Side-chain replacements in a nanobody against a Ruegeria acetyltransferase

The starting design was a 117-residue nanobody that sat with all three of its binding loops, CDR1, CDR2 and CDR3, against a ribosomal-protein-alanine N-acetyltransferase from Ruegeria. All structures and binding effects described here were computed, not measured in a laboratory. Residues are numbered sequentially along each chain, without an antibody numbering scheme.

Target sequence: MTPEIMADIHAAAFTQSRPWNAVEFANLMANRFNHTVGDKHSFALIQVIAGEAELITIATHPDYQRRGLARRVMTDWHTKARVLGVSRAFLDVASDNLPAISLYQAFGYTPCATRKGYYRRENCHNVDAIVMECRLSGK

Starting nanobody: QVQLVESGGGLVQSGDSLRLSCTASGRHFDLYDMGWYRQAPGKRRELVADIRIGGSTNYADSVKGRFTISRDNTKDTVYLQMNSLKPEDTAVYYCNAEMGSKGVEYWGKGTQVTVSS

Backbone model:
């Protein structure tokens, strides 16, 4: 997985916010707490600190959605987190992003908090974030 | 959630230098673009300088060559070195942190810089 591939996917998937470019992904990848998994059409960036993992971003190229790629990336980053000794994973998701919420629930995530007005929407009301968590066993 | 605390403001004379600091608390400082904004009485808040997560910087024309923004990710701190200060630089200076990919933004409470002639 290269910074250029991640930048291309991120730009295609995140058209209403500032996507990160290849230089920025390279800088993020240089941080020892940051980890990436994925292929040329879908990826995740996670941060691992003190036995906990946070999903920072997950993206699938719009032309390749609904083909199980996000599900594979979820499996892959959970596998990597277990290798790194992680026992707990968590994430923030927009309360109106029902497809993402369904994906996370399928992986055992449950809501644990709400952040009111967390996501800014251009020309719209802000959207709440749902904080979701999942226990990762050492199996 | 990120909290931003500015420091280093004060009263100085024209031609003096001043260094502002903004310390962030919370997770993920390395994921935030950091910036300094200022607001003089009766004026809109304006960008002074920003520094992105990749290290690229941008400056307002009025401060180019005099001000330098830098960041230290090991201390979760962004700096604004202000040289050759002018009375026109008098304003409240605000620290800003933004993660554009998530649409998340935080502001400090600001620090006053006053430049007398």
């Amino acid at each position: 997985m290269t910074p250029e591939i991640m930048a291309d996917i991120h730009a295609a998937a995140f058209t209403q916010s500032r996507p990160w470019n290849a230089v920025e992904f390279a800088n993020l990848m240089a941080n020892r707490f940051n980890h990436t998994v994925g292929d040329k059409h879908s990826f995740a960036l996670i941060q691992v600190i003190a036995g906990e993992a946070e999903l920072i971003t997950i993206a699938t190229h719009p032309d390749y959605q609904r083909r199980g790629l996000a599900r594979r990336v979820m499996t892959d980053w959970h596998t990597k987190a277990r290798v790194l000794g992680v026992s707990r994973a968590f994430l923030d998701v927009a309360s109106d992003n029902l497809p993402a919420i369904s994906l996370y629930q399928a992986f055992g995530y449950t809501p644990c908090a709400t952040r009111k007005g967390y996501y800014r929407r251009e020309n719209c009301h802000n959207v709440d974030a749902i904080v979701m968590e999942c226990r990762l066993s050492g199996k | 959630q990120v909290q931003l605390v500015e420091s280093g403001g004060g009263l100085v004379q024209s031609g003096d230098s001043l260094r502002l600091s903004c310390t962030a608390s919370g997770r993920h400082f390395d994921l935030y673009d950091m910036g300094w904004y200022r607001q003089a009485p009766g004026k809109r808040r304006e960008l002074v300088a920003d520094i992105r997560i990749g290290g690229s910087t941008n400056y307002a024309d009025s401060v180019k060559g005099r001000f330098t923004i830098s960041r230290d990710n090991t201390k979760d701190t962004v700096y604004l070195q202000m040289n050759s200060l002018k009375p026109e630089d008098t304003a409240v200076y605000y620290c800003n942190a933004e993660m554009g990919s998530k649409g998340v933004e935080y502001w400090g409470k600001g620090t006053q810089v006053t430049v007398s002639s």

In CDR1, His28 hydrogen-bonded to the target's Gln47 and Glu54, Asp30 bonded to its Asn31 and Asn34, and Leu31 lay against its Leu28 and Ile56. The nanobody's Asp33 formed a salt bridge with target Arg18. In CDR2, Arg52 rested against that same arginine, and Ile53 covered target Trp20, Glu24 and Leu28. CDR3 stretched from the target loop bearing Arg18 and Trp20 to the one bearing Tyr118, Tyr119 and Arg120. This nanobody was the first working design, meaning the best so far, on which each new design was built.

The first design combined R52N and G54I in CDR2, and the pair was predicted to weaken affinity. Arg52 had lain against target Arg18, while Gly54 had only grazed target Val23 and Glu24. The variant could not be placed reliably on the target, so its contacts were unknown. Losing the arginine's packing or crowding the target helix with isoleucine could each have contributed.

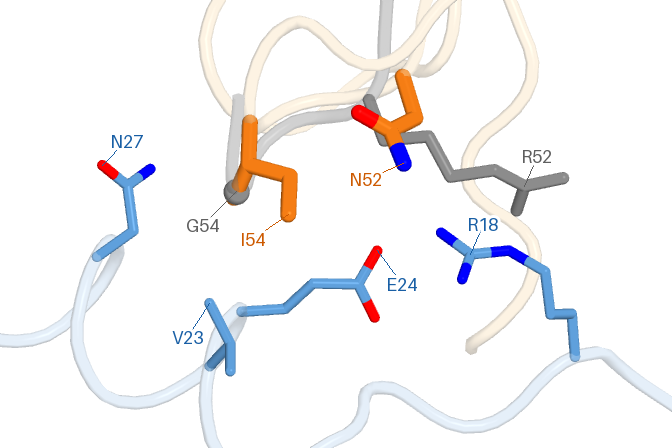
R52N and G54I near target Arg18, Val23, Glu24 and Asn27, with old side chains in gray, new ones in orange and target residues in blue. Here and below, any dashes link polar atoms that lie close in one sampled model; some don't hold up in repeat predictions, and the text doesn't count them.

With I53V and S101K, computed affinity came out behind the working design. Valine shortened the side chain that had covered target Trp20, Glu24 and Leu28, and lysine brought a charge to where Ser101 had touched target Trp20. No dependable binding geometry emerged, and the two effects could not be separated.

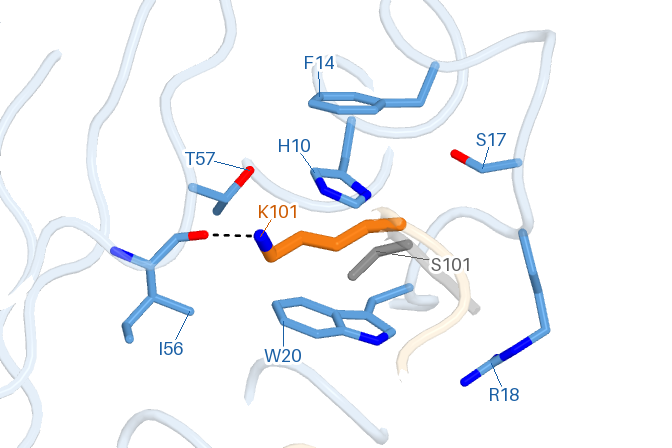
S101K among target His10, Phe14, Arg18, Trp20 and Ile56.

Versus the working design, R52D alone was predicted to give the weaker binder. Arg52 had placed a positive charge beside target Arg18, so an acid might have seemed a better partner, yet the aspartate variant found no convincing position. Arginines can stack their flat guanidinium groups despite their like charges, and such packing may have outweighed the repulsion.

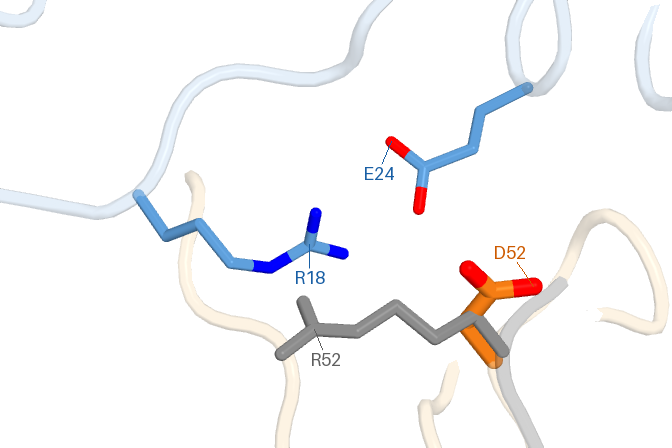
R52D beside target Arg18 and Glu24.

The replacements L31F and M99F improved predicted affinity. Phe31 kept the leucine's contacts with target Leu28 and Ile56 and also reached Trp20 and Leu45. Phe99 retained the methionine's contact with target Trp20 and added Ile56. The broad, rigid rings apparently covered this hydrophobic patch more fully, although neither was tested alone. Both were carried forward in the new working design.

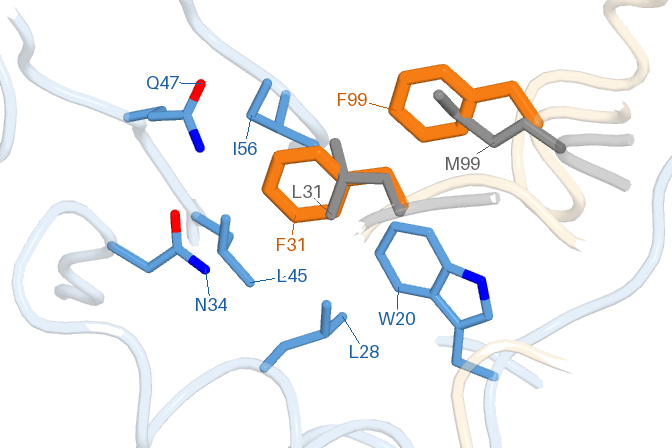
L31F and M99F with target Trp20, Leu28, Leu45 and Ile56.

The modelled affinity of the design bearing S101Y and K102I fell far behind that of the working design. There, the backbone of Ser101 had hydrogen-bonded to target Ser17 and Arg18, while Lys102 had formed a salt bridge with target Asp92 and leaned on Tyr119. The variant had no trustworthy placement. Isoleucine could not have supplied the salt bridge, a plausible cost, but the tyrosine's share remained unknown.

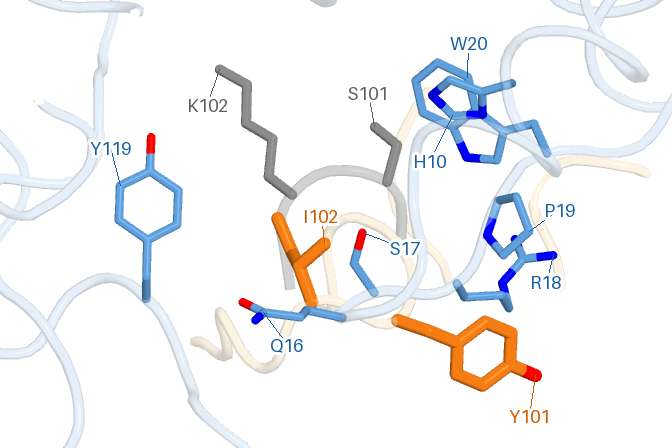
S101Y and K102I, laid onto the earlier design's pose, near target His10, Arg18, Trp20 and Tyr119.

A design with G54S and S101Q was expected to bind more weakly than the working design. Ser54 pressed against target Glu24, which glycine had scarcely reached. Gln101 kept the backbone bond to target Ser17, still bonded to the Arg18 backbone, and added a hydrogen bond to His10 and packing against His10 and Trp20. These added contacts did not explain the loss, though stripping water from polar groups may have cost more than the contacts returned.

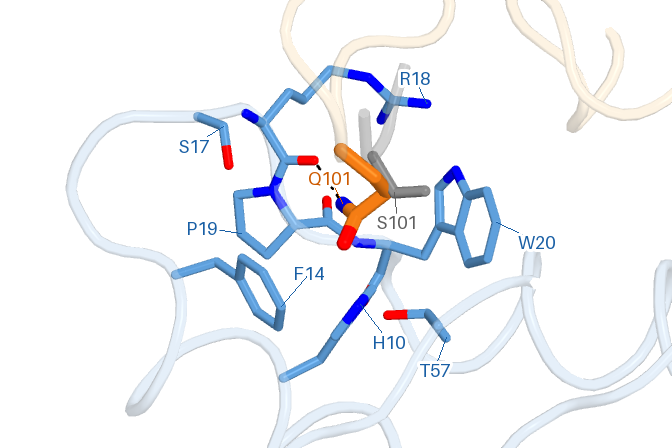
S101Q surrounded by target His10, Phe14, Ser17, Arg18 and Trp20.

Together, H28L and V104S left predicted affinity about where it was. The new leucine gave up the histidine's hydrogen bonds to target Gln47 and Glu54 but packed against both, and against Ile56. Ser104 made the opposite trade, losing the valine's contact with target Tyr119 while gaining a hydrogen bond to Tyr118. Each exchange may have been neutral, or one may have offset the other. Neither was kept.

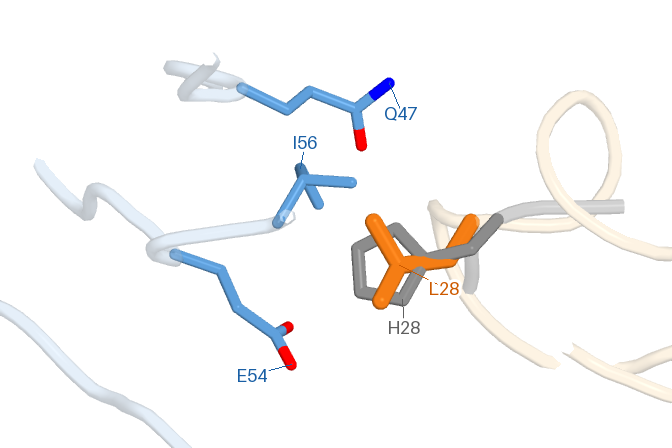
H28L next to target Gln47, Glu54 and Ile56.

For K102R with Y106P, computed affinity came out roughly even with the working design. Arg102 preserved the lysine's contacts with target Asp92 and Tyr119 and added a salt bridge to Glu54, while Pro106 lost only a glancing touch on target Tyr118. Elsewhere, the nanobody's Arg27 paired with target Asp92 but approached the like charge of Arg115, and its Glu105 bonded to target Tyr118. However, its His28 lost its hydrogen bonds and its Phe31 left target Trp20. Gains and losses seemed to cancel, and the working design stood.

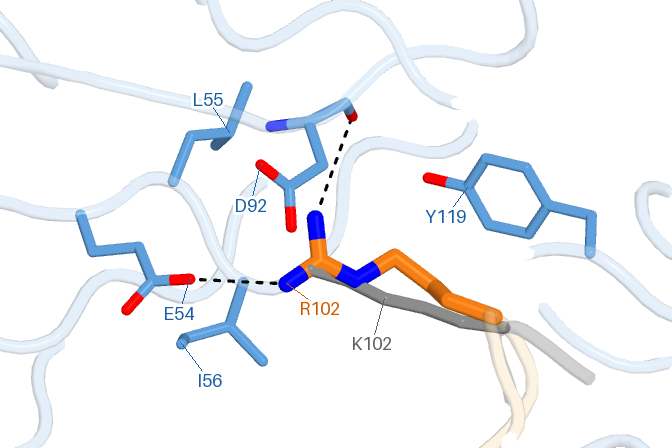
K102R with target Glu54, Asp92 and Tyr119.

Compared with the working design, the variant carrying H28S and G100I was modelled as the weaker binder. Ser28 made no lasting contact where histidine had bonded to target Gln47 and Glu54. Ile100 lay against target Arg18 but lacked the glycine's backbone hydrogen bond to it. The new packing apparently did not make up for the lost polar contacts.

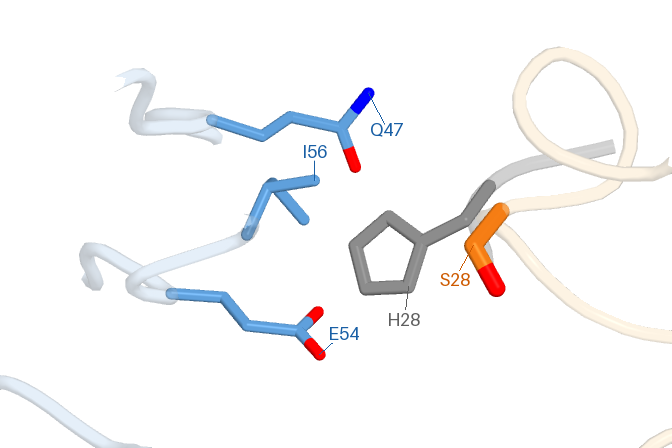
H28S near target Gln47, Glu54 and Ile56.

Introducing F31E and S101D greatly weakened predicted affinity. Phe31 had nestled among target Trp20, Leu28, Leu45 and Ile56, and Ser101 had held target Ser17 and Arg18 through its backbone. No reliable complex was obtained. Carboxylates are costly to bury against hydrophobic surfaces, which probably made this region a poor home for the acids.

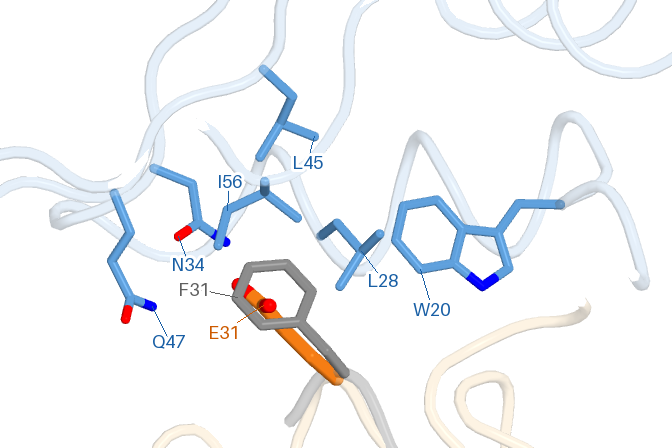
F31E, laid onto the earlier design's pose, among target Trp20, Leu28, Leu45 and Ile56.

The computed affinity of the R27T and G100R design trailed the working design by a wide margin. Arg27 had only brushed target Gln47, Ile49, Glu52 and Phe90, whereas Gly100 had bonded backbone to backbone with target Arg18. A bulky positive side chain so close to that arginine seemed the likelier cause, but the variant's placement was too uncertain to tell.

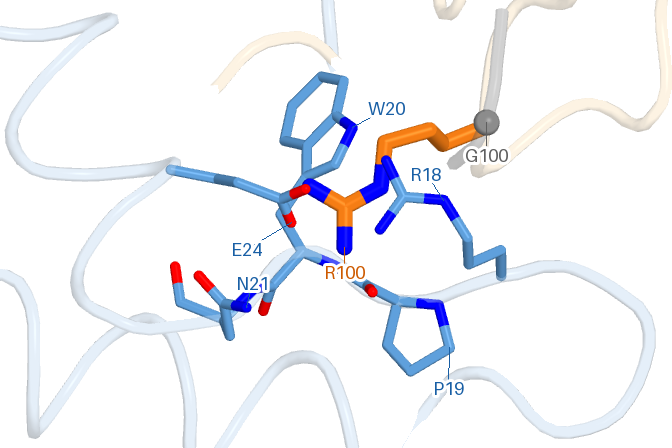
G100R, laid onto the earlier design's pose, near target Arg18, Pro19, Trp20 and Glu24.

Against the working design, F99L with G100K was predicted to give a much weaker binder. The ring that had touched target Trp20 and Ile56 became a smaller aliphatic group, and the glycine beside target Arg18 again became long and positive. With no credible arrangement to inspect, reduced packing and a disturbed backbone both remained possible explanations.

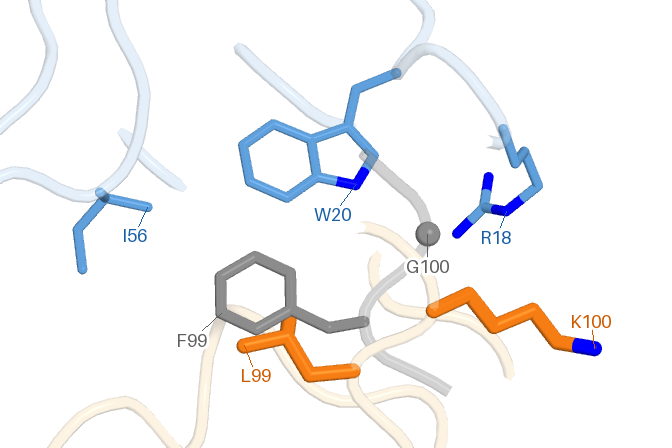
F99L and G100K with target Arg18, Trp20 and Ile56.

The single replacement S101W greatly improved predicted affinity. Trp101 kept the serine's backbone hydrogen bonds to target Ser17 and Arg18, and its indole packed among target His10, Phe14, Trp20, Ile56 and Thr57. The nanobody's Phe99 lost contact with target Ile56, apparently a small price. Serine seemed to have left a largely aromatic pocket unfilled. Lysine, glutamine and aspartate were probably too polar for it, while tyrosine may have fitted differently or been masked by the accompanying K102I. The tryptophan variant became the working design.

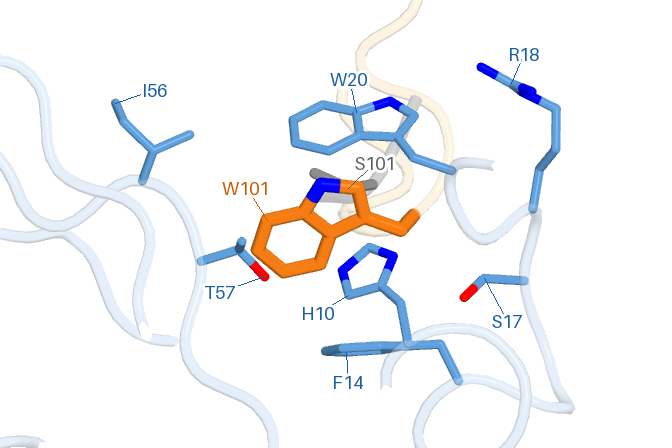
S101W among target His10, Phe14, Trp20, Ile56 and Thr57.

With D30Q and I53L, modelled affinity came out ahead of the working design. Asp30 had by then been bonding only to target Asn31, whereas the longer, neutral Gln30 bonded to Asn31 and Asn34 and lay against Leu28. Leu53 touched target Trp20, Glu24 and Leu28 just as isoleucine had, and the nanobody's His28 lost its bond to target Gln47. The contacts pointed toward glutamine's reach, but a better fit by leucine could not be excluded. Both replacements were kept.

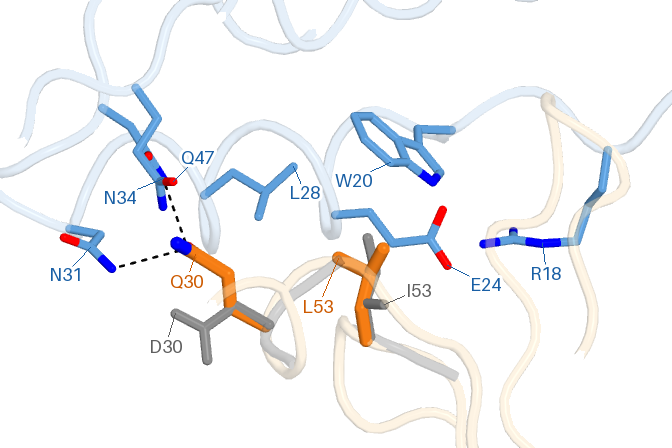
D30Q and I53L with target Trp20, Glu24, Leu28, Asn31 and Asn34.

Versus this working design, H28S on its own was expected to bind more weakly. His28 had still hydrogen-bonded to target Glu54, whereas serine merely skimmed target Gln47. The nanobody's Glu105 also lost its packing against target Arg120. Serine was probably too short to reach across, which fitted the earlier tolerance of the longer leucine alongside V104S.

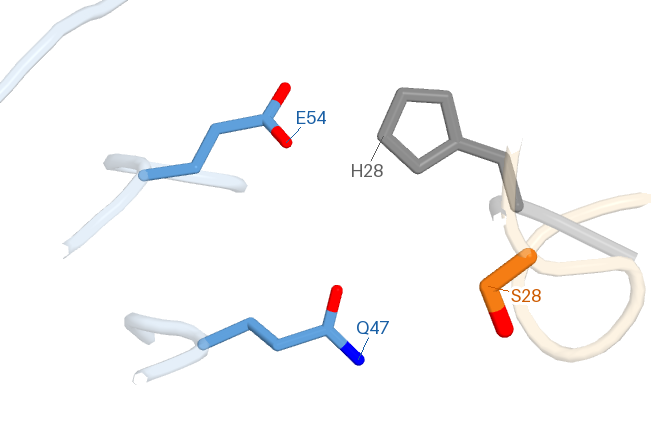
H28S beside target Gln47 and Glu54.

Pairing R52Y with G100S lowered predicted affinity. Tyr52 stayed against target Arg18 without the arginine's like charge. Ser100 packed against that residue and bonded to its backbone, where Gly100 by then had made only slight contact. The contacts did not account for the decline, though the loop may have depended on glycine's conformational freedom.

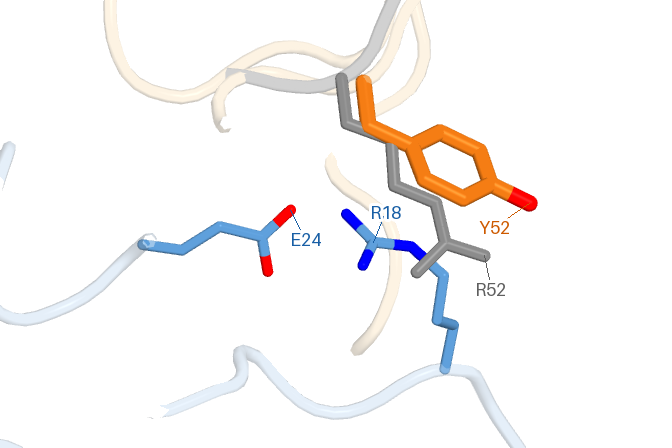
R52Y near target Arg18 and Glu24.

Set against the working design, the computed affinity of G100S with G103L came out far behind. Gly100 had sat lightly by target Ser17 and Arg18, and Gly103 had formed a backbone hydrogen bond with target Arg120. The variant could not be positioned with confidence. Since G100S had allowed a defined complex in the preceding design, crowding or backbone strain from Leu103 was a reasonable suspicion.

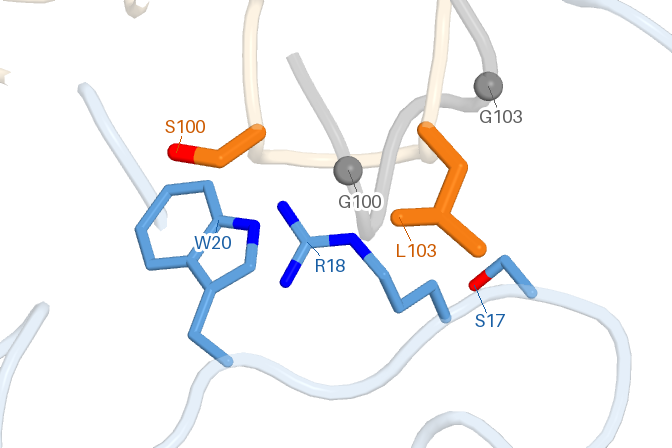
G100S and G103L with target Ser17, Arg18 and Trp20.

The best design overall carried D30Q, L31F, I53L, M99F and S101W. It was predicted to bind far better than the starting nanobody, and its interface was modelled with confidence.

Final nanobody: QVQLVESGGGLVQSGDSLRLSCTASGRHFQFYDMGWYRQAPGKRRELVADIRLGGSTNYADSVKGRFTISRDNTKDTVYLQMNSLKPEDTAVYYCNAEFGWKGVEYWGKGTQVTVSS

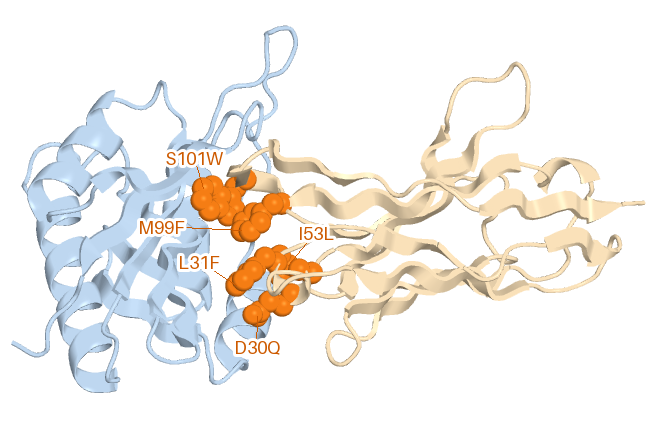
The whole final complex, with the target in pale blue, the nanobody in pale orange and the side chains that differ from the start as orange spheres.

The predictions favored, above all, a binder that filled the hydrophobic surface around target Trp20 and Ile56. Tryptophan at nanobody position 101 gave the clearest gain, and phenylalanines at 31 and 99 helped as a pair, as did glutamine at 30 with leucine at 53. Around this core, the favored design kept polar side chains long enough to reach their partners: His28 to target Glu54, Gln30 to target Asn31 and Asn34, Asp33 to target Arg18, Lys102 to target Asp92, and Glu98 and Glu105 to target Arg120. Arginine also appeared acceptable at 102.

The predictions disfavored serine at nanobody position 28 and aspartate at 52, and every design that gave up Arg52 fared worse despite the neighboring like charge. On the less direct evidence of paired replacements, they also argued against charges at 31 or 101, a hydrophobic residue in place of Lys102, and side chains added to Gly100 or Gly103, where the nanobody's backbone ran close to the target's loops.